# An antibody against the strands of CcmA

How does an antibody grip a row of strands on which acids and bases sit side by side? That was the problem posed by our target, the cell shape determination protein CcmA from Roseobacteraceae. Covering a charged group strips away its water, so a binder has to offer it a partner, and a charge that suits one residue may repel the next.

Here is the target: MADYKTSSSPSAPSQTERKRSTFADDLRIEGNITCEGILEFGGQLTGDLTADAVVLTPTARVKGSVRARQLTIEGKLEGDVTAMHVSIKTGARVMASVAYDRLDIASGAQVEGAYSRVDAGKFKL

And here is the starting antibody Fv: VH: EVQLVQSGAEVKKPGASVKVSCKASGYTFTDYHMHWVRQAPGQGLEWIGYIMTEDGVTTYARKFQGRVTMTADTSTSTVYMELSSLRSEDTAVYYCARLKHLGRWSFAYWGQGTLVTVSS VL: DVQVTQSPSSLSASVGDRVTITCRSSQSLEDEDFFVSLSWYLHKPGKAPQLLIYEVSNRASGVPDRFSGSGSGTDFTLTISSLQPEDFATYYCQQYYRMTWTFGQGTKVEIK

Predicted structure:
């Protein structure tokens, strides 16, 4: 409820908020996911994931690459990450090479791998 | 068709450095990491490390930490591996290799190999 | 560190024989916390290695169906059901675990 935004009807006719795609915990995908908006993913992915904002929910198990402006990890990720802001939450398990501009790691996260800060001005989706 | 084309054979003296190149074609260069694997005469394959080609983040096998440097040039789709403080044990064929995308952690594509000989 | 050991180190066989090569890893495929992957390669002198099998049992593109992989836990097998003259090569298993790629020492297959 708090995440919902109301679109203004009287403003410019082409104004669009970011779309939200939600994948439940029973999905198994081999392949790539690309979207322009917000992606909440709770299933199993073998492959690459690209979106403007990504939330890997607690049930998520991702092996492969994640590219996003904002990445929140509550589940399991192994492989690599390129993101401007990476937030790794309590209970997450991350084994990755990570390129980031800003990194937040919560107490109780399990984190291993190579981490390097990169120039945010060169980031492109 | 994915192709990885490496630079030619090198002969070096102990204590020198060598820089081997790997030019990639047939895919989007920045979508995949580039790995290096070597094989010394009479020995098995040995993984050296990899570079994330777009961002330059590297991961090296513990044995090579401090002696290996990998770089990528996205404008030419070329990865370089430099090995310093060479010893006779570094004599090997050096391969660049790329993972199978759907296989993730298996090397589906290989360069032709570059022989590096270290002799006094 | 993960240790990967192949058996035998070498073998001799005739064209048409069934050949079995084993690979044992100190790291089990069944890991609750991290992904584990096992692959098989063919390597001939003067040529690049060639991926044969990925993720234990999947044949790579273009690999003949006489090659098959199996295994679980710490023990894995590559089988060549009917050896051909072009199968004379050294075979490697390789395990991925926690951002580390570890190869077995190799098994040389010689045609009698």
């Amino acid at each position: 409820m708090a995440d919902y935004k109301t679109s203004s009807s009287p403003s410019a006719p082409s104004q669009t908020e970011r779309k939200r795609s939600t994948f439940a915990d029973d999905l198994r995908i081999e392949g790539n996911i690309t979207c322009e908006g917000i992606l909440e993913f709770g299933g199993q992915l073998t492959g690459d994931l690209t979106a403007d904002a990504v939330v890997l929910t607690p049930t998520a198990r991702v092996k492969g690459s994640v590219r996003a402006r904002q990445l929140t990890i509550e589940g399991k990720l192994e492989g690599d990450v390129t993101a401007m802001h990476v937030s790794i939450k309590t209970g997450a398990r991350v084994m990755a090479s990570v390129a980031y501009d800003r990194l937040d790691i919560a107490s109780g996260a399990q984190v291993e791998g190579a981490y390097s800060r990169v120039d945010a001005g060169k980031f492109k989706l | 068709e994915v192709q990885l084309v490496q630079s030619g054979a090198e002969v070096k003296k102990p204590g020198a450095s060598v820089k081997v190149s790997c030019k990639a074609s047939g895919y989007t260069f920045t979508d995949y990491h580039m790995h290096w694997v070597r094989q010394a005469p009479g020995q098995g394959l040995e993984w050296i490390g990899y570079i994330m080609t777009e961002d330059g983040v590297t991961t090296y096998a513990r044995k090579f930490q401090g002696r290996v440097t990998m770089t990528a040039d996205t404008s030419t789709s070329t990865v370089y591996m430099e090995l310093s403080s060479l010893r006779s044990e570094d004599t090997a064929v050096y391969y660049c290799a790329r993972l199978k995308h759907l296989g993730r952690w298996s090397f589906a594509y290989w360069g032709q190999g570059t022989l590096v000989t270290v002799s006094s | 560190d993960v240790q990967v050991t192949q058996s035998p180190s070498s073998l001799s066989a005739s064209v048409g024989d069934r050949v079995t090569i084993t690979c044992r890893s100190s790291q089990s495929l069944e890991d609750e916390d991290f992904f584990v992957s096992l692959s098989w390669y063919l390597h001939k002198p003067g040529k690049a290695p060639q991926l044969l099998i990925y993720e234990v049992s999947n044949r790579a593109s273009g690999v003949p169906d006489r090659f098959s992989g199996s295994g679980s836990g710490t023990d894995f097998t590559l089988t060549i059901s009917s050896l051909q003259p072009e199968d004379f090569a050294t075979y490697y298993c390789q395990q991925y675990y926690r951002m580390t790629w570890t190869f077995g020492q190799g098994t040389k297959v010689e045609i009698k």

Nothing here was measured: the structures were predicted, and every binding outcome was inferred from them. Numbering runs sequentially along each chain shown. Binder residues carry VH or VL, and residues without a chain label belong to the target. Each design was made from the best one so far, the baseline, and compared with it.

## The heavy-chain loops and CDR-L1

The VH Tyr50→Val design, set against the baseline, was a weaker predicted binder. The tyrosine, in CDR-H2, had hydrogen-bonded to target Ser97. Valine is much shorter and has no hydroxyl, so it presumably could not reach across, although the variant gave no reliable pose in which to check. The tyrosine stayed.

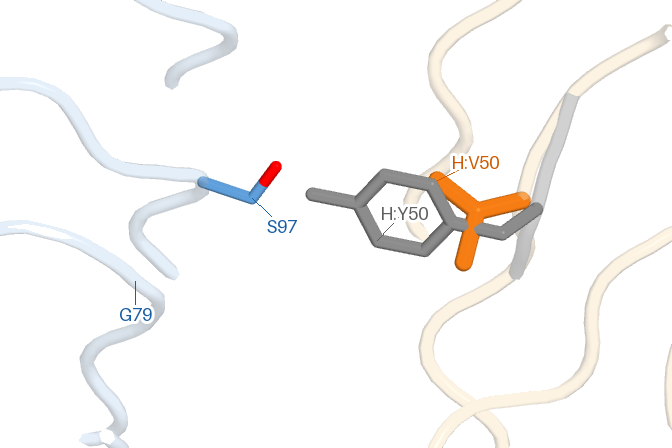
VH Tyr50→Val is overlaid near target Gly79 and Ser97, with the old side chain gray, the new one orange and target residues blue. Only one of the repeated predictions is pictured each time, with dashes for its possible hydrogen bonds; the text counts only contacts that most of the models share.

With VH Arg104→Gln + VL Asp33→Leu, the binder was predicted to hold the target less firmly. The CDR-H3 arginine had rested against target Thr46, while the CDR-L1 aspartate made a salt bridge with Arg93 and a backbone hydrogen bond to Lys76. The variant could not be placed with confidence. Leucine cannot pair with a charge, which was a plausible cost, but the two edits came together and neither could take the blame alone. Both were dropped.

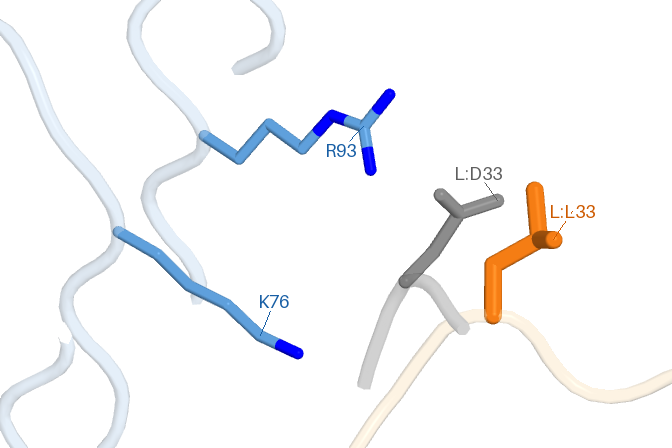
VL Asp33→Leu is overlaid near target Lys76 and Arg93.

Next came VH His101→Phe, which ranked below the baseline in the prediction. This CDR-H3 histidine had no consistent contact with the target, and the phenylalanine version had no dependable pose, so contacts did not explain the result. Histidine was kept.

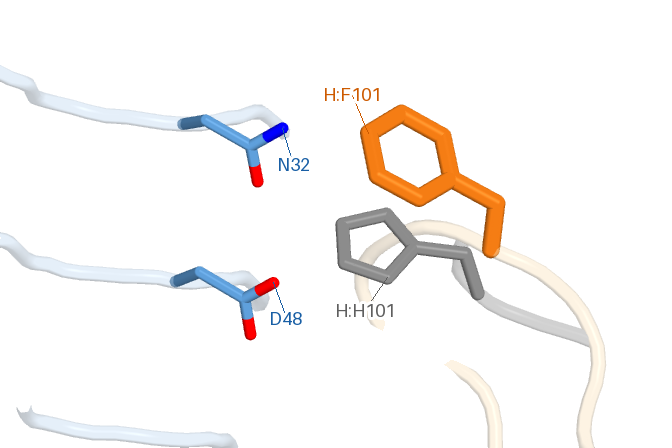
VH His101→Phe is overlaid beside target Asn32 and Asp48.

Now, when it came to VL Val36→Thr, predicted binding got worse. The valine, in CDR-L1, had not steadily touched the target either, and the variant's placement was uncertain. Threonine has nearly the same shape but swaps a methyl for a hydroxyl. Perhaps that unsettled the loop's own packing, though the contacts offered no evidence. Valine remained.

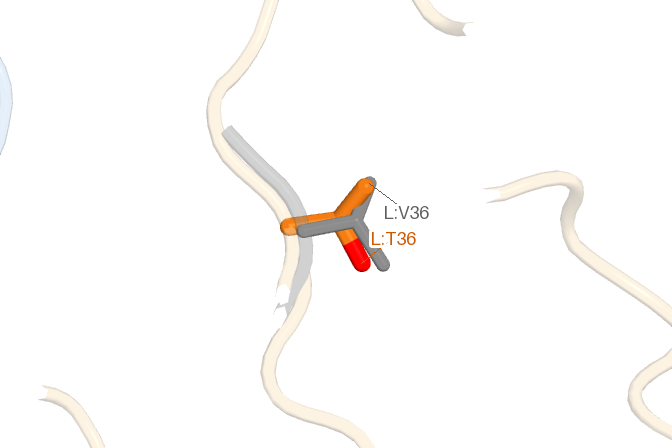
VL Val36→Thr is shown with no target residue close enough to draw.

## Around the target's charged side chains

The binder with VL Glu55→Gln was predicted to underperform the baseline. This CDR-L2 glutamate had formed a salt bridge with target Lys63, and after the edit no trustworthy pose emerged. Notice that glutamine keeps the length and can still hydrogen-bond. That pointed to the negative charge as the useful feature, and the glutamate stayed.

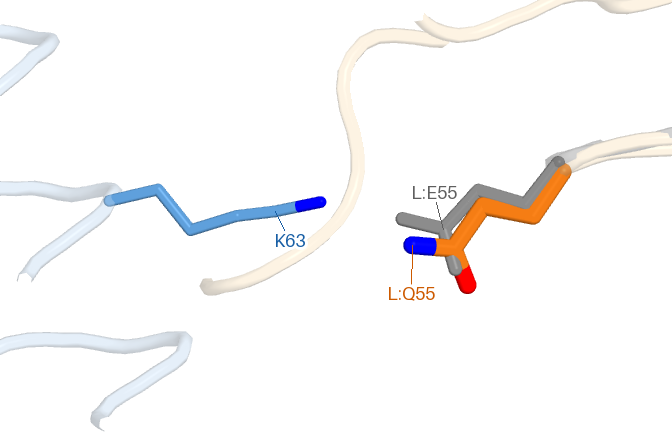
VL Glu55→Gln is overlaid next to target Lys63.

The VL Tyr96→Phe design was a weaker binder than the baseline, as modelled. In CDR-L3, the tyrosine had both leaned on target Glu78 and hydrogen-bonded to it. Phenylalanine keeps the ring but has no hydroxyl to offer a carboxylate. The missing bond was the likely cost, though the new complex was too uncertain to inspect, and the edit was set aside.

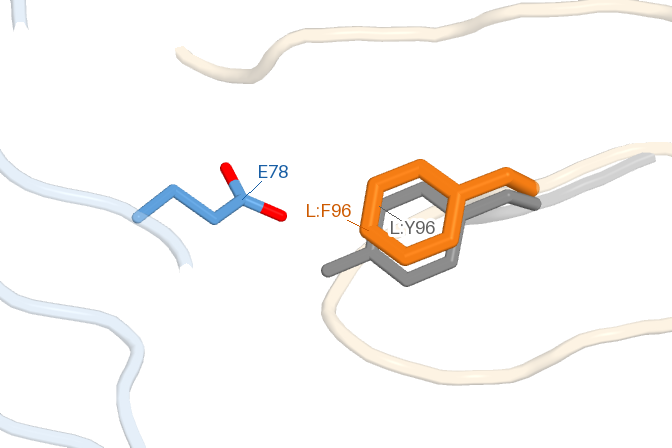
VL Tyr96→Phe is overlaid next to target Glu78.

With VL Arg98→Leu, the binder was expected to hold the target less firmly. This CDR-L3 arginine had done two jobs, lying against target Met95 and forming a salt bridge with Glu112. No convincing pose was found for the variant. Leucine might suit a methionine, but it could not replace the ion pair, which probably mattered. Arginine was retained.

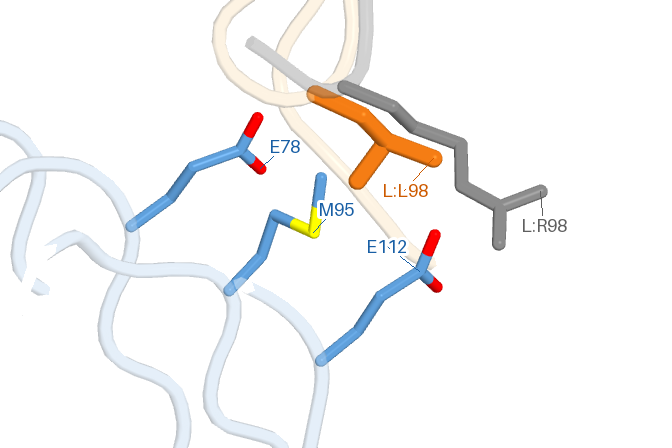
VL Arg98→Leu is overlaid among target Glu78, Met95 and Glu112.

For VH His33→Asp, the computed standing was below the baseline. The CDR-H1 histidine had sat against target Asp80 and hydrogen-bonded to it. An aspartate there would face one carboxylate with another, so repulsion was a reasonable inference, although there was no reliable pose to confirm it. The starting design was still the baseline.

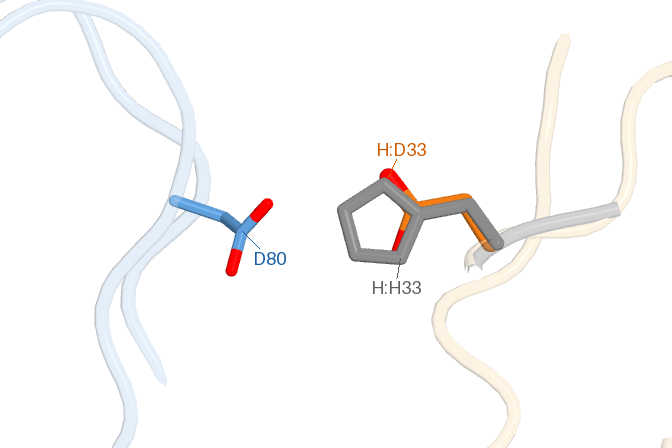
VH His33→Asp is overlaid beside target Asp80.

## CDR-H3 and CDR-H2 against the strands

When it came to VH Leu102→Pro, predicted binding got much better. The leucine, in CDR-H3, had only grazed target Thr46, whereas proline settled against Asp48 and Gly64. Proline's ring restricts the backbone, and a glycine on the target leaves room for a close approach. A stiffer loop and a snugger fit may therefore both have helped. This design became the baseline.

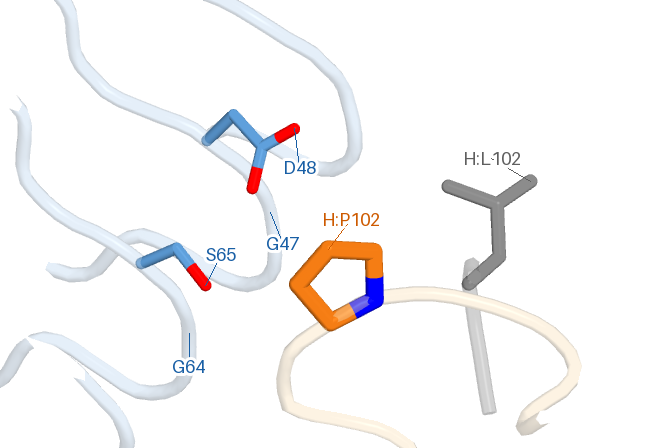
VH Leu102→Pro is overlaid near target Gly47, Asp48, Gly64 and Ser65.

The binder with VH Pro102→Gly fell far short of that baseline in the prediction. Where proline had met target Asp48 and Gly64, glycine offered no side chain, and the complex lost its well-defined pose. Glycine also frees the backbone. Taken together, the three residues suggested that simply removing leucine's bulk was not enough, and that the site preferred a compact, rigid ring. Proline was carried forward.

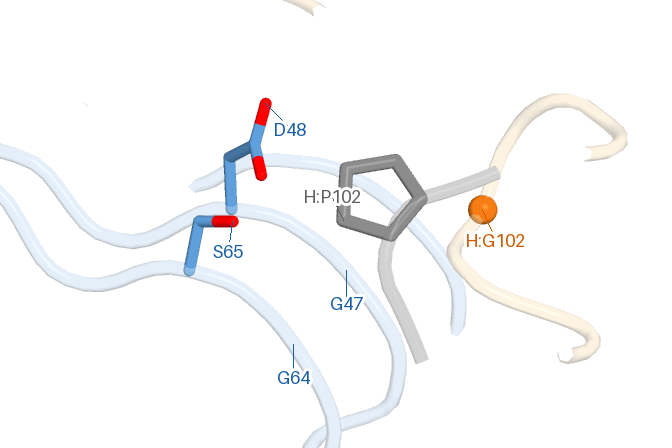
VH Pro102→Gly is overlaid near target Gly47, Asp48, Gly64 and Ser65.

The VH Met52→Arg design, set against the baseline, was a stronger predicted binder. Methionine in CDR-H2 had simply lain against target Asp80 and Ser97. Arginine hydrogen-bonded to the backbones of Val81 and Ser97 and to the side chains of Thr82 and Ser97. Its neighbours adjusted: VH Glu54 gained a hydrogen bond to Thr82, VH Asp55 lost its hold on that residue, and VH Tyr50 lost its bond to Ser97. A long side chain with several donors apparently suited this polar patch well enough to cover those losses, and the edit joined the baseline.

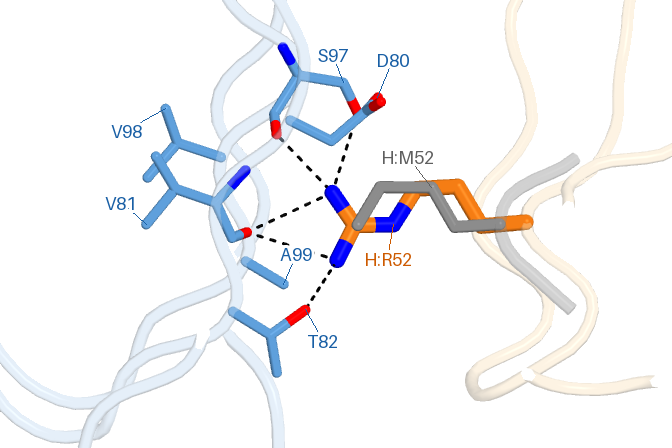
VH Met52→Arg is shown with target Asp80, Val81, Thr82 and Ser97.

## The light-chain loops and CDR-H1

With VL Met99→Gln, the modelled binder held the target less firmly. The CDR-L3 methionine had spread across target Met95, Ala96, Ser97 and Gly113, and glutamine kept only Met95. Nearby, VL Phe34 lost contact with Glu112, and VL Phe35 traded Lys76 for Val62. A polar amide seemed a poor substitute for a flexible, nonpolar chain on this patch, so methionine stayed.

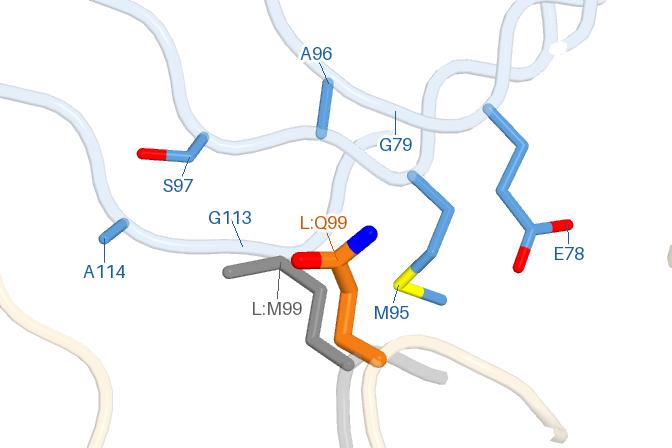
VL Met99→Gln is shown with target Met95, Ala96, Ser97 and Gly113.

Next came VL Asp33→Asn, predicted to underperform the baseline. The aspartate's salt bridge with target Arg93 disappeared, and asparagine merely brushed Arg61. Target Arg93 also lost a backbone hydrogen bond with VL Glu32 and now lay near the like-charged VL Arg98, while VL Phe34 and VL Phe35 slipped off Glu112 and Lys76, respectively. Because asparagine is about the same size as aspartate, charge was the likely issue, consistent with the earlier design carrying leucine here. The aspartate was kept.

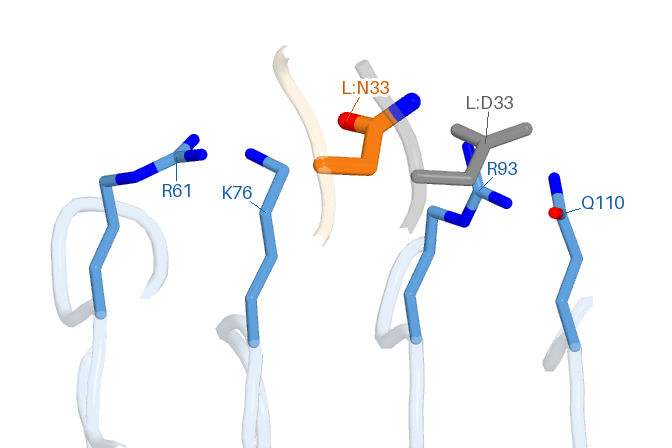
VL Asp33→Asn is shown with target Arg61, Lys76 and Arg93.

Now, with VL Phe34→Tyr + VL Arg98→Tyr, computed binding got much worse. The CDR-L1 phenylalanine had touched target Met95 and Glu112, but its replacement made no lasting contact. VL Tyr98 still met Met95 and gained a hydrogen bond to Arg93, yet gave up the salt bridge with Glu112. Elsewhere, VH Arg52 added packing against Ser97, while VH Pro102 left Gly64, VL Glu32 left Arg93 and VL Phe35 left Lys76. The lost ion pair echoed VL Arg98→Leu, but the size of the drop could not be assigned to either edit. Neither was carried forward.

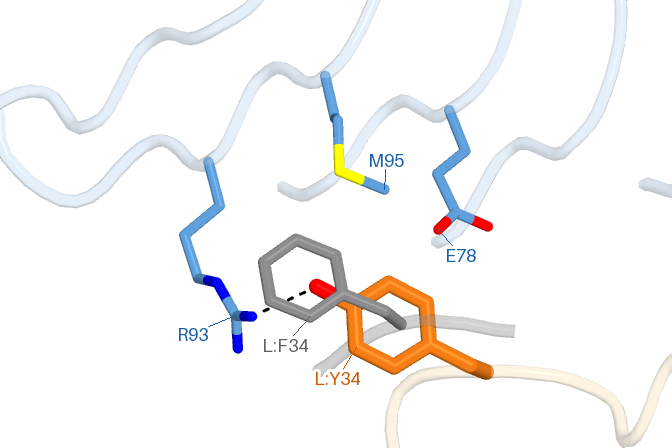
VL Phe34→Tyr is overlaid near target Glu78, Arg93 and Met95.

The binder with VH His33→Asn + VL Phe35→Pro was predicted to outbind the baseline. Asparagine gave up histidine's packing against target Asp80 but kept the hydrogen bond, without the negative charge that aspartate had brought. In CDR-L1, phenylalanine had contacted Lys63, Lys76 and Glu78, with a backbone hydrogen bond to Glu78, whereas proline touched only Lys63.

So the edited residues themselves touched less, and the benefit may have come from rearrangement around them. VH Arg52 gained a salt bridge with Asp80, and VH Gly103 a backbone hydrogen bond to Lys63. Against that, VH Arg104 drew near the like-charged Lys63, VH Trp105 lost contact with that lysine, VH Pro102 left Gly64, and VL Glu32 lost its backbone bond to Arg93. Neither edit was tested alone, so they shared the credit and both were kept.

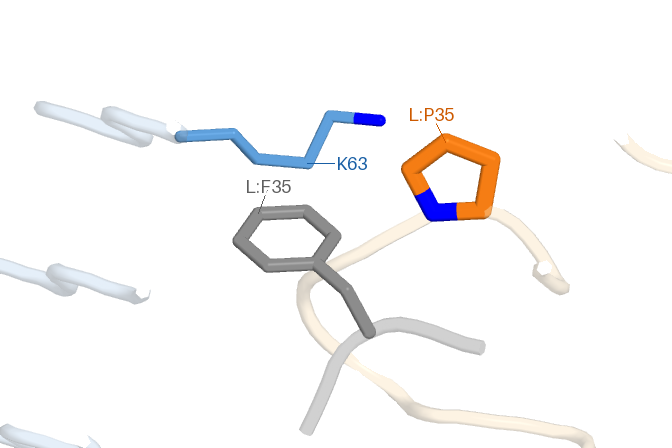
VL Phe35→Pro is overlaid next to target Lys63.

## The interface as a whole

The best design overall carried VH His33→Asn + VH Met52→Arg + VH Leu102→Pro + VL Phe35→Pro. It was predicted to bind far better than the start, and its interface was modelled with confidence.

Here is its sequence: VH: EVQLVQSGAEVKKPGASVKVSCKASGYTFTDYNMHWVRQAPGQGLEWIGYIRTEDGVTTYARKFQGRVTMTADTSTSTVYMELSSLRSEDTAVYYCARLKHPGRWSFAYWGQGTLVTVSS VL: DVQVTQSPSSLSASVGDRVTITCRSSQSLEDEDFPVSLSWYLHKPGKAPQLLIYEVSNRASGVPDRFSGSGSGTDFTLTISSLQPEDFATYYCQQYYRMTWTFGQGTKVEIK

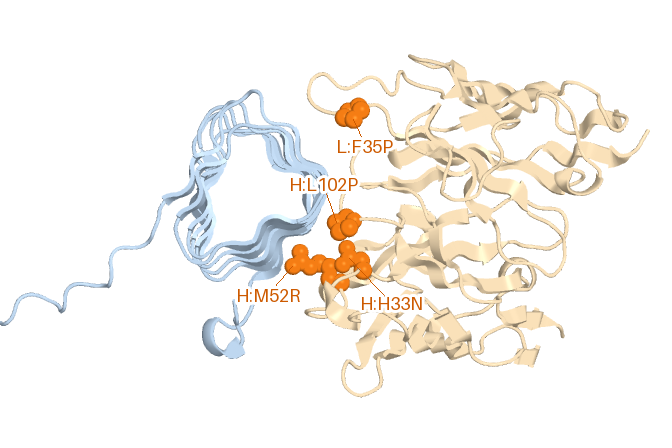
The whole final complex is shown with the target pale blue, the binder pale orange and the side chains that differ from the start as orange spheres.

So what did this target want from a binder? In the heavy chain, the predictions favored a compact, rigid proline at VH 102, finally resting against target Gly47 and Asp48, and an arginine at VH 52 reaching Asp80, Val81, Thr82 and Ser97. They also favored hydrogen-bonding partners for Asp80, supplied in the final model by VH Tyr50 and VH Asn33, the latter supported only alongside VL Pro35.

In the light chain, they favored matched charges: acids at VL 33 and VL 55 facing target Arg93 and Lys63, and arginine at VL 98 facing Glu112. Tyrosine was preferred at VL 96 beside Glu78, and methionine at VL 99 over the patch around Met95.

They argued against neutralizing those charges, facing Asp80 with another acid, putting glycine at VH 102 or placing an amide at VL 99. They also cautioned against assuming that a residue without steady target contacts, as VH His101 and VL Val36 were at the start, is free to change.